Designing a minibinder for ribosome-binding factor A

How can a small helical protein grip a surface where greasy side chains lie among exposed backbone groups and charges? Covering the greasy parts is favourable, but any polar group buried along the way loses its water and needs a new partner. This site on bacterial ribosome-binding factor A poses that problem for a 63-residue minibinder.

Target: MSLKQERLASLIQKYISDIIQFELKNKSIGIVTVTRVRVSDDNSWAKVYISFLAGNKQEKLEILERSKGFIRSSLAKRLTIRRSPDIVFEIDNSFEEGQYISNLIKDTNKED

Starting binder: SPYFVVAMLEQNYRYIKSPRYRRQAKRLLRRFERARDKGEEEEIAKEIFKLLKKIDAEYIKDQ

Predicted complex (target, then binder):
């Protein structure tokens, strides 16, 4: 990504995090962490990588997907640019981080 | 990585509604920063994860 695209990705990461936690009405999603954002070469799409603390990740992803129109509209208002990118959500499955979280879940569930 | 769990709490700190949980988060983040070795870091990260689970449950319940 170019430097301009990296700045846009950082803004999207910040604004999407705020929109999800402050503006979404569906609270069943719990804690959502936006781990990184990649913007397509032509700025038409932004891929938003997300991590959930617990629960069924696919069900929580579906909640975000149903809210995508609202999230995109709210993002467009904050970015103050004429053409906001479309949003694509993807669960962040980094092997190292996913394994660490899985181990913590096993430790806390089994012992307690 | 314990740093990932710490980053989760840091990113979500401003969204914590409970003043009690917010104080606990601040204390744990300070303890992690002051940790002397990787064993202490891991222990504190486990506590941070437990707190994140409580905050997560509070969000879901508060509908």
């Amino acid at each position: 990504m170019s430097l301009k695209q990296e700045r846009l990705a950082s803004l999207i990461q910040k604004y999407i995090s705020d929109i999800i936690q402050f503006e979404l009405k569906n609270k069943s999603i719990g804690i959502v962490t936006v781990t990184r954002v990649r913007v397509s070469d032509d700025n038409s799409w932004a891929k938003v990588y997300i991590s959930f603390l617990a629960g069924n990740k696919q069900e929580k992803l579906e909640i975000l997907e149903r809210s995508k129109g609202f999230i995109r509209s709210s993002l467009a208002k904050r970015l103050t640019i004429r053409r906001s990118p479309d949003i694509v959500f993807e669960i962040d499955n980094s092997f190292e981080e996913g394994q660490y979280i899985s181990n913590l879940i096993k430790d806390t569930n089994k012992e307690d | 990585s314990p740093y990932f769990v710490v980053a989760m709490l840091e990113q979500n700190y401003r969204y914590i509604k409970s003043p009690r949980y917010r104080r606990q988060a601040k204390r744990l983040l300070r303890r992690f920063e002051r940790a002397r070795d990787k064993g202490e870091e891991e222990e504190i990260a486990k506590e941070i994860f437990k707190l994140l689970k409580k905050i997560d449950a509070e969000y879901i319940k508060d509908q």

All structures and binding changes here are computational predictions, not experimental observations. Each candidate adds mutations to the parent, the best binder so far.

Q: Would A7->F/N12->Q be a step backward for this binder?

A: No, a predicted step forward, and this becomes the parent. In the binder's first helix, A7 has no lasting contact, whereas F7 lies against target strand residues T33 and T35. Position 12 trades a hydrogen bond to target T33 for one to the backbone of V32, plus packing against I31. Either mutation could explain the gain.

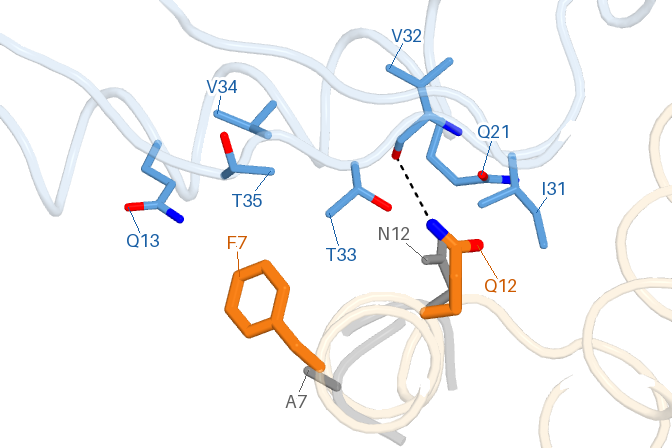
A7->F/N12->Q near target I31, V32, T33 and T35, with old side chains gray, new ones orange and target residues blue. Dashes in these pictures mark polar contacts in a single prediction; the description keeps to bonds found in a majority of the models.

Q: Is R14->K likely to hurt the interaction?

A: No, predicted binding stays about the same, and the parent stands. Lysine keeps this first-helix position positive and preserves its salt bridge to target D18.

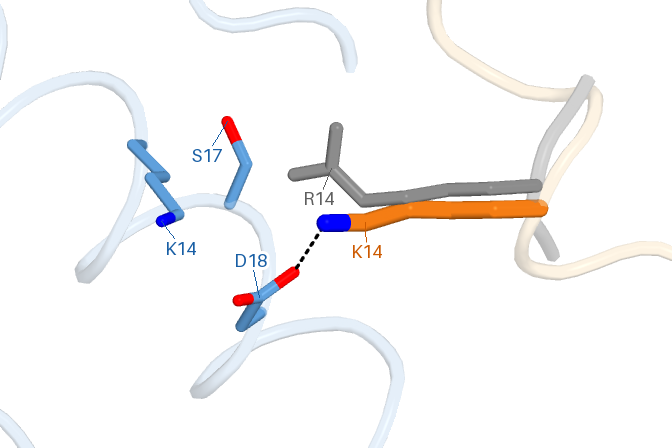
R14->K beside target K14, S17 and D18.

Q: Is the D56->A candidate worse at binding than the parent?

A: Yes, it is predicted to be worse, and is dropped. In the binder's third helix, D56 hydrogen-bonds to the backbone of target I31 and touches I31 and L53. Alanine keeps only the I31 packing, probably leaving that backbone group without a partner.

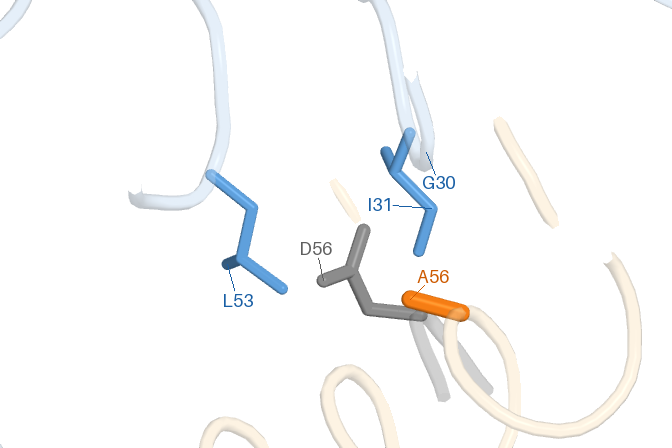
D56->A beside target G30, I31 and L53.

Q: Is binding diminished in the S1->R/L52->Y candidate?

A: Yes, greatly diminished in the prediction, so the parent stays. There, binder S1 makes a backbone hydrogen bond with target E97, and third-helix L52 rests against target I31 and L53. The candidate cannot be placed reliably, so its contacts are unknown. Tyrosine may crowd that patch, but the arginine could also be responsible.

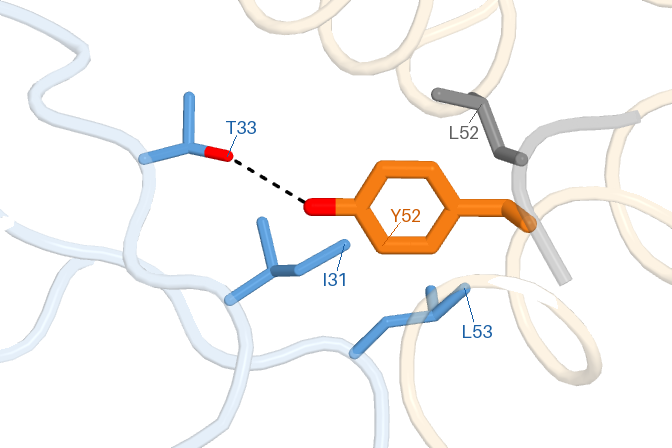
L52->Y near target I31, T33 and L53.

Q: Does P2->A/R14->E favour or disfavour binding?

A: It is predicted to do neither, and is not kept. Position 2 loses its contact with target Y100. Binder E14 sits near the like charge of target D18 but forms a salt bridge with target K14, which may compensate.

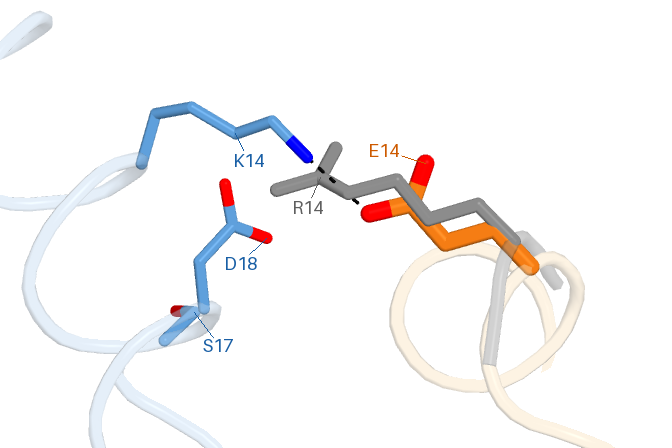
R14->E beside target K14, S17 and D18.

Q: What happens to binding with F4->L/K53->L?

A: It is expected to stay put, and the parent is unchanged. First-helix position 4 moves from target T35 and E97 to F95, Y100 and I101. Third-helix position 53, which only grazes target L53 as lysine, packs against it as leucine. Binder F7 and M8 lose some packing, perhaps cancelling any benefit.

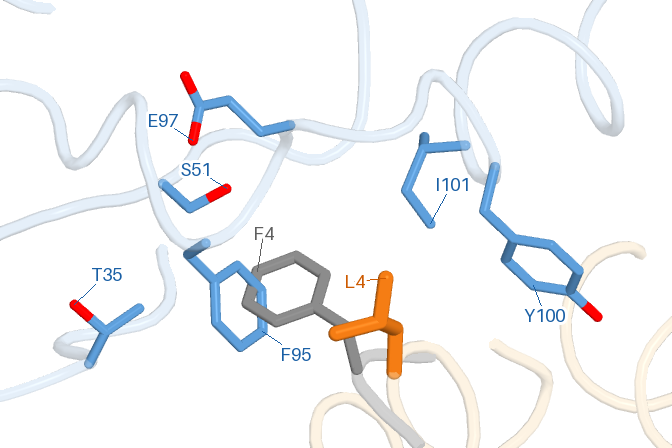
F4->L among target T35, F95, E97, Y100 and I101.

Q: Would R14->Y be a step backward?

A: No, the prediction is more like standing still, so the parent remains. Tyrosine gives up the salt bridge to target D18 and finds no stable replacement, suggesting that the bridge contributes little.

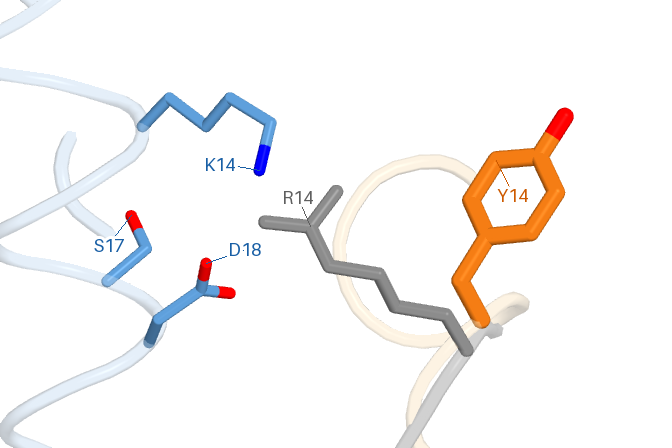
R14->Y beside target K14, S17 and D18.

Q: Could you tell me whether D56->E is likely to hurt the interaction?

A: No, it is predicted to help, and this becomes the parent. Glutamate keeps the hydrogen bond to the target's I31 backbone and the packing against I31 and L53. It also touches target G30 and forms a salt bridge with target K60. Its extra methylene probably lets one acidic side chain reach both backbone and lysine.

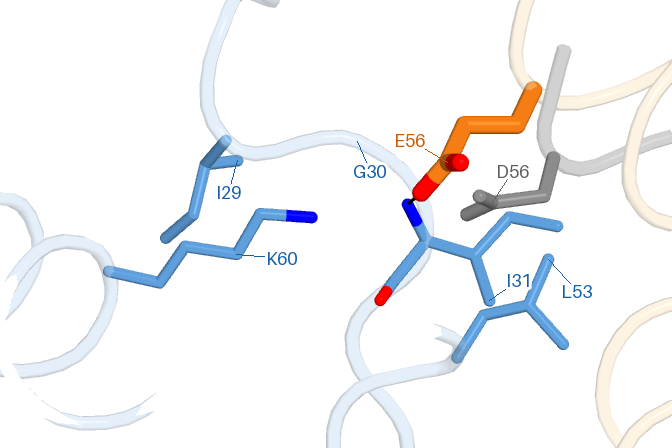
D56->E among target G30, I31, L53 and K60.

Q: Is the E56->M candidate worse at binding than the parent?

A: Yes, it is computed to be far worse, and is discarded. No dependable bound arrangement emerges. Methionine has comparable reach but no carboxylate, so it presumably cannot replace the bonds to target K60 and the I31 backbone.

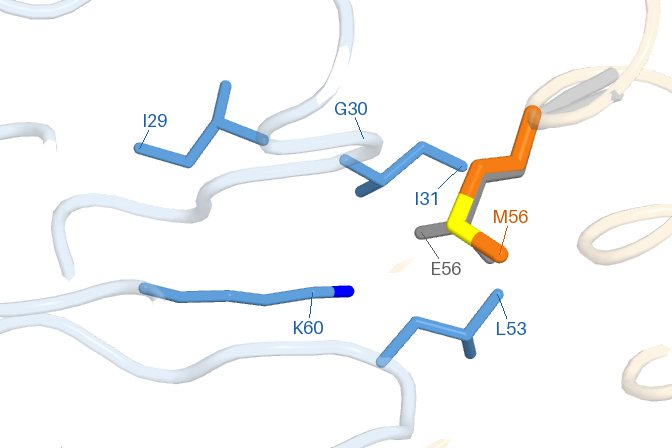
E56->M laid onto the parent's pose, near target G30, I31, L53 and K60.

Q: Is binding diminished with E33->D?

A: No, predicted binding is essentially unchanged, and the parent stands. Neither acid makes a persistent target contact from this second-helix position.

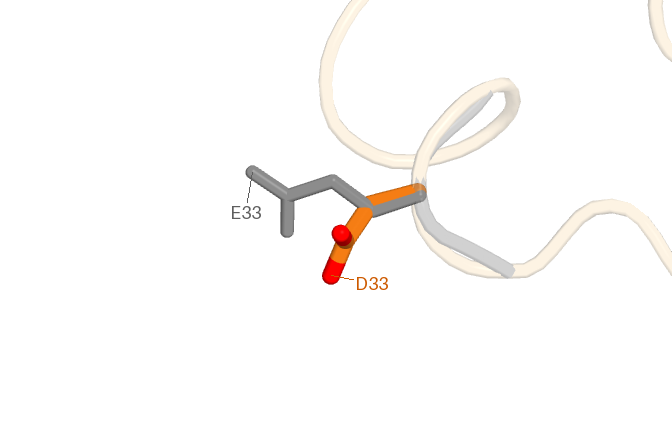
E33->D, with the parent laid onto the new pose and no target residue close enough to draw.

Q: Does R14->N favour or disfavour binding?

A: Neither, according to the model, so it is not kept. Asparagine sits clear of the target, losing both the attraction to target D18 and the nearby like charge of target K14. Those effects may offset each other.

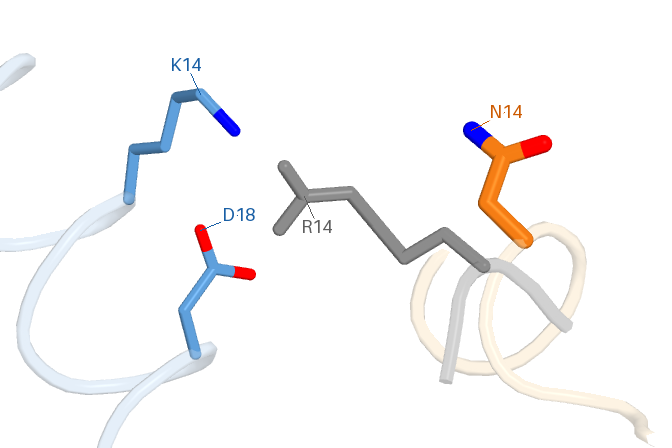
R14->N beside target K14 and D18.

Q: What happens to binding with E56->L?

A: It is predicted to fall sharply, so E56 stays. The model cannot settle on a placement for this candidate. Leucine could suit target I31 and L53, but its side chain offers neither a hydrogen bond nor a charge, suggesting that greasy contact alone is insufficient here.

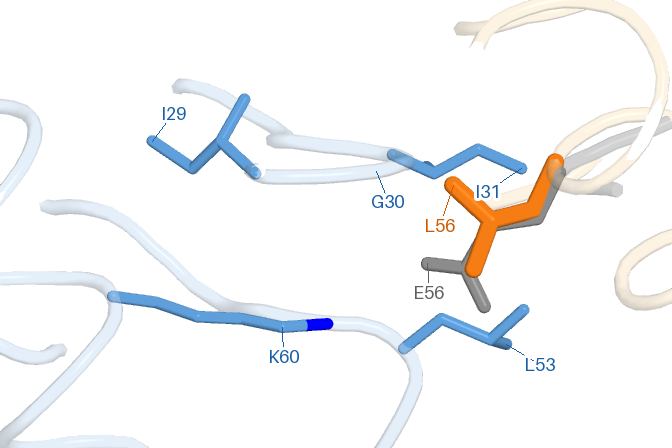
E56->L laid onto the parent's pose, near target G30, I31, L53 and K60.

Q: Would Y59->M be a step backward?

A: No, a modelled step forward, giving a new parent. In the third helix, tyrosine leans on target Q21, while methionine lies against target G30 and I31. A flexible, nonpolar chain may fit this loop better than a rigid ring.

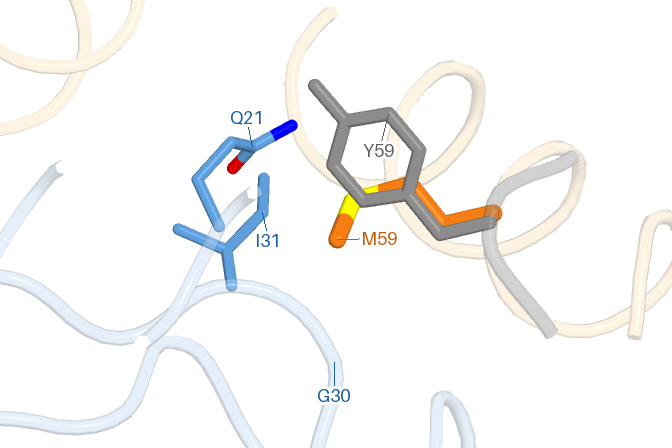
Y59->M near target Q21, G30 and I31.

Q: Is F4->L/V6->A likely to hurt the interaction?

A: No, it is expected to help, and both first-helix mutations pass into the parent. L4 touches target S51 and F95, as F4 does by this stage, and A6 brushes target L104 where V6 has no regular contact. The binder shifts, with its S1 hydrogen-bonding to the target's F95 backbone and its Y3 meeting target I101. Smaller side chains may permit this reseating, though neither mutation is tested alone.

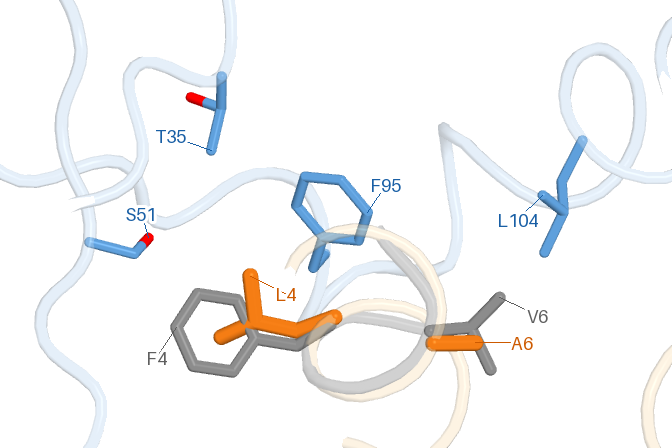
F4->L/V6->A near target S51, F95 and L104, with the parent laid onto the new pose.

Q: Is the E40->A candidate worse at binding than the parent?

A: No, it is predicted to be equivalent, and is not adopted. This third-helix position holds no lasting contact with the target as either residue.

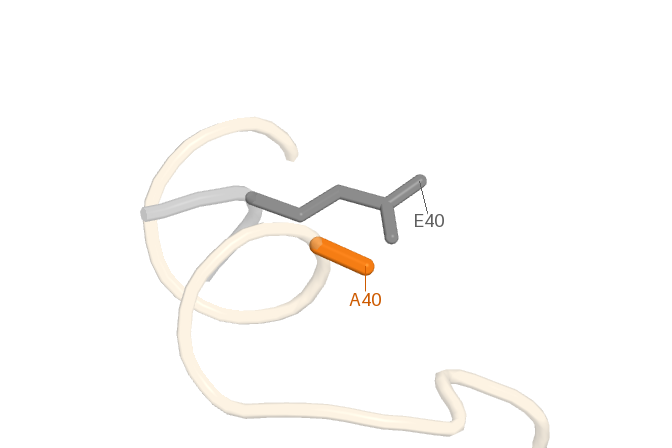
E40->A, with no target residue close enough to draw.

Q: Is binding diminished with F32->Y/L52->F?

A: Yes, predicted binding is greatly diminished, and the parent stays. Second-helix position 32 loses its packing against target L104, while F52 still touches target I31 and L53. The binder shifts, and its S1, Y3 and L4 lose contacts with target F95, I101 and S51, respectively, although its Q12 gains hydrogen bonds. Added bulk at either position may disturb the fit.

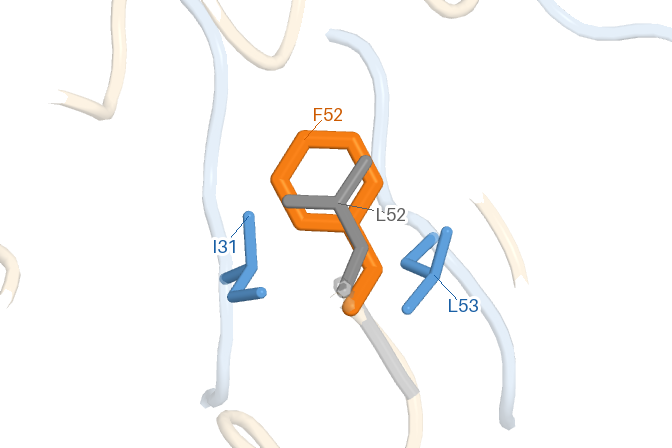
L52->F beside target I31 and L53, with the parent laid onto the new pose.

Q: Does Y15->K favour or disfavour binding?

A: It strongly disfavours binding in the model, and is dropped. First-helix Y15 hydrogen-bonds to the side chain and backbone of target D18 and lies across D18, Q21 and F22. Lysine still touches target Q21 and F22, hydrogen-bonds to Q21 and the S17 backbone, and forms a salt bridge with D18 as binder R14 loses its own. These contacts alone do not explain so large a loss; the broad, rigid ring may simply cover this helix better.

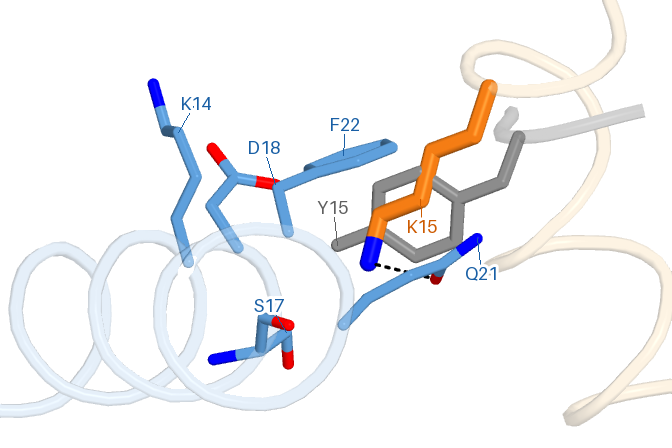
Y15->K among target S17, D18, Q21 and F22.

The best design overall carries F4->L/V6->A/A7->F/N12->Q/D56->E/Y59->M. It is predicted to bind far better than the start, with a confidently modelled interface.

Final binder: SPYLVAFMLEQQYRYIKSPRYRRQAKRLLRRFERARDKGEEEEIAKEIFKLLKKIEAEMIKDQ

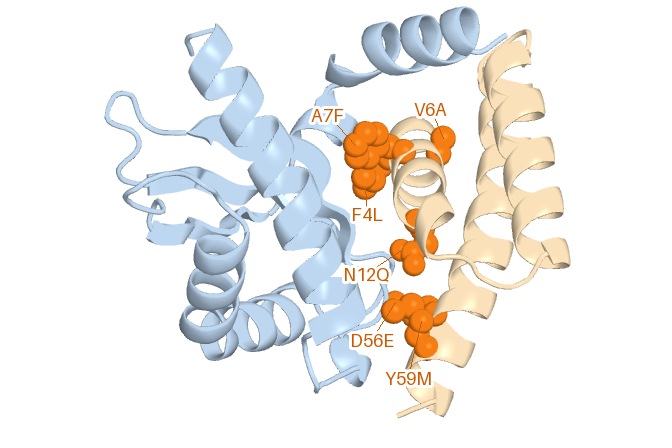
The whole final complex, with the target pale blue, the binder pale orange and side chains that differ from the start as orange spheres.

What does this target want? The predictions favour nonpolar cover around target I31 and L53, supplied by binder M8, F49, L52, I55 and M59. Within that cover, they favour glutamate at binder position 56, reaching both the target's I31 backbone and K60. They prefer tyrosine to lysine at binder position 15, against target D18, Q21 and F22. Binder F7 and Q12 are favoured as a pair along the target strand and adjoining loop, as are the smaller L4 and A6 near target F95 and L104.

The predictions argue against nonpolar replacements at binder position 56 and, less certainly, aromatic rings at 52, which are only tried alongside other mutations. The substitutions at binder positions 14, 33 and 40 make little predicted difference, even when a salt bridge is lost.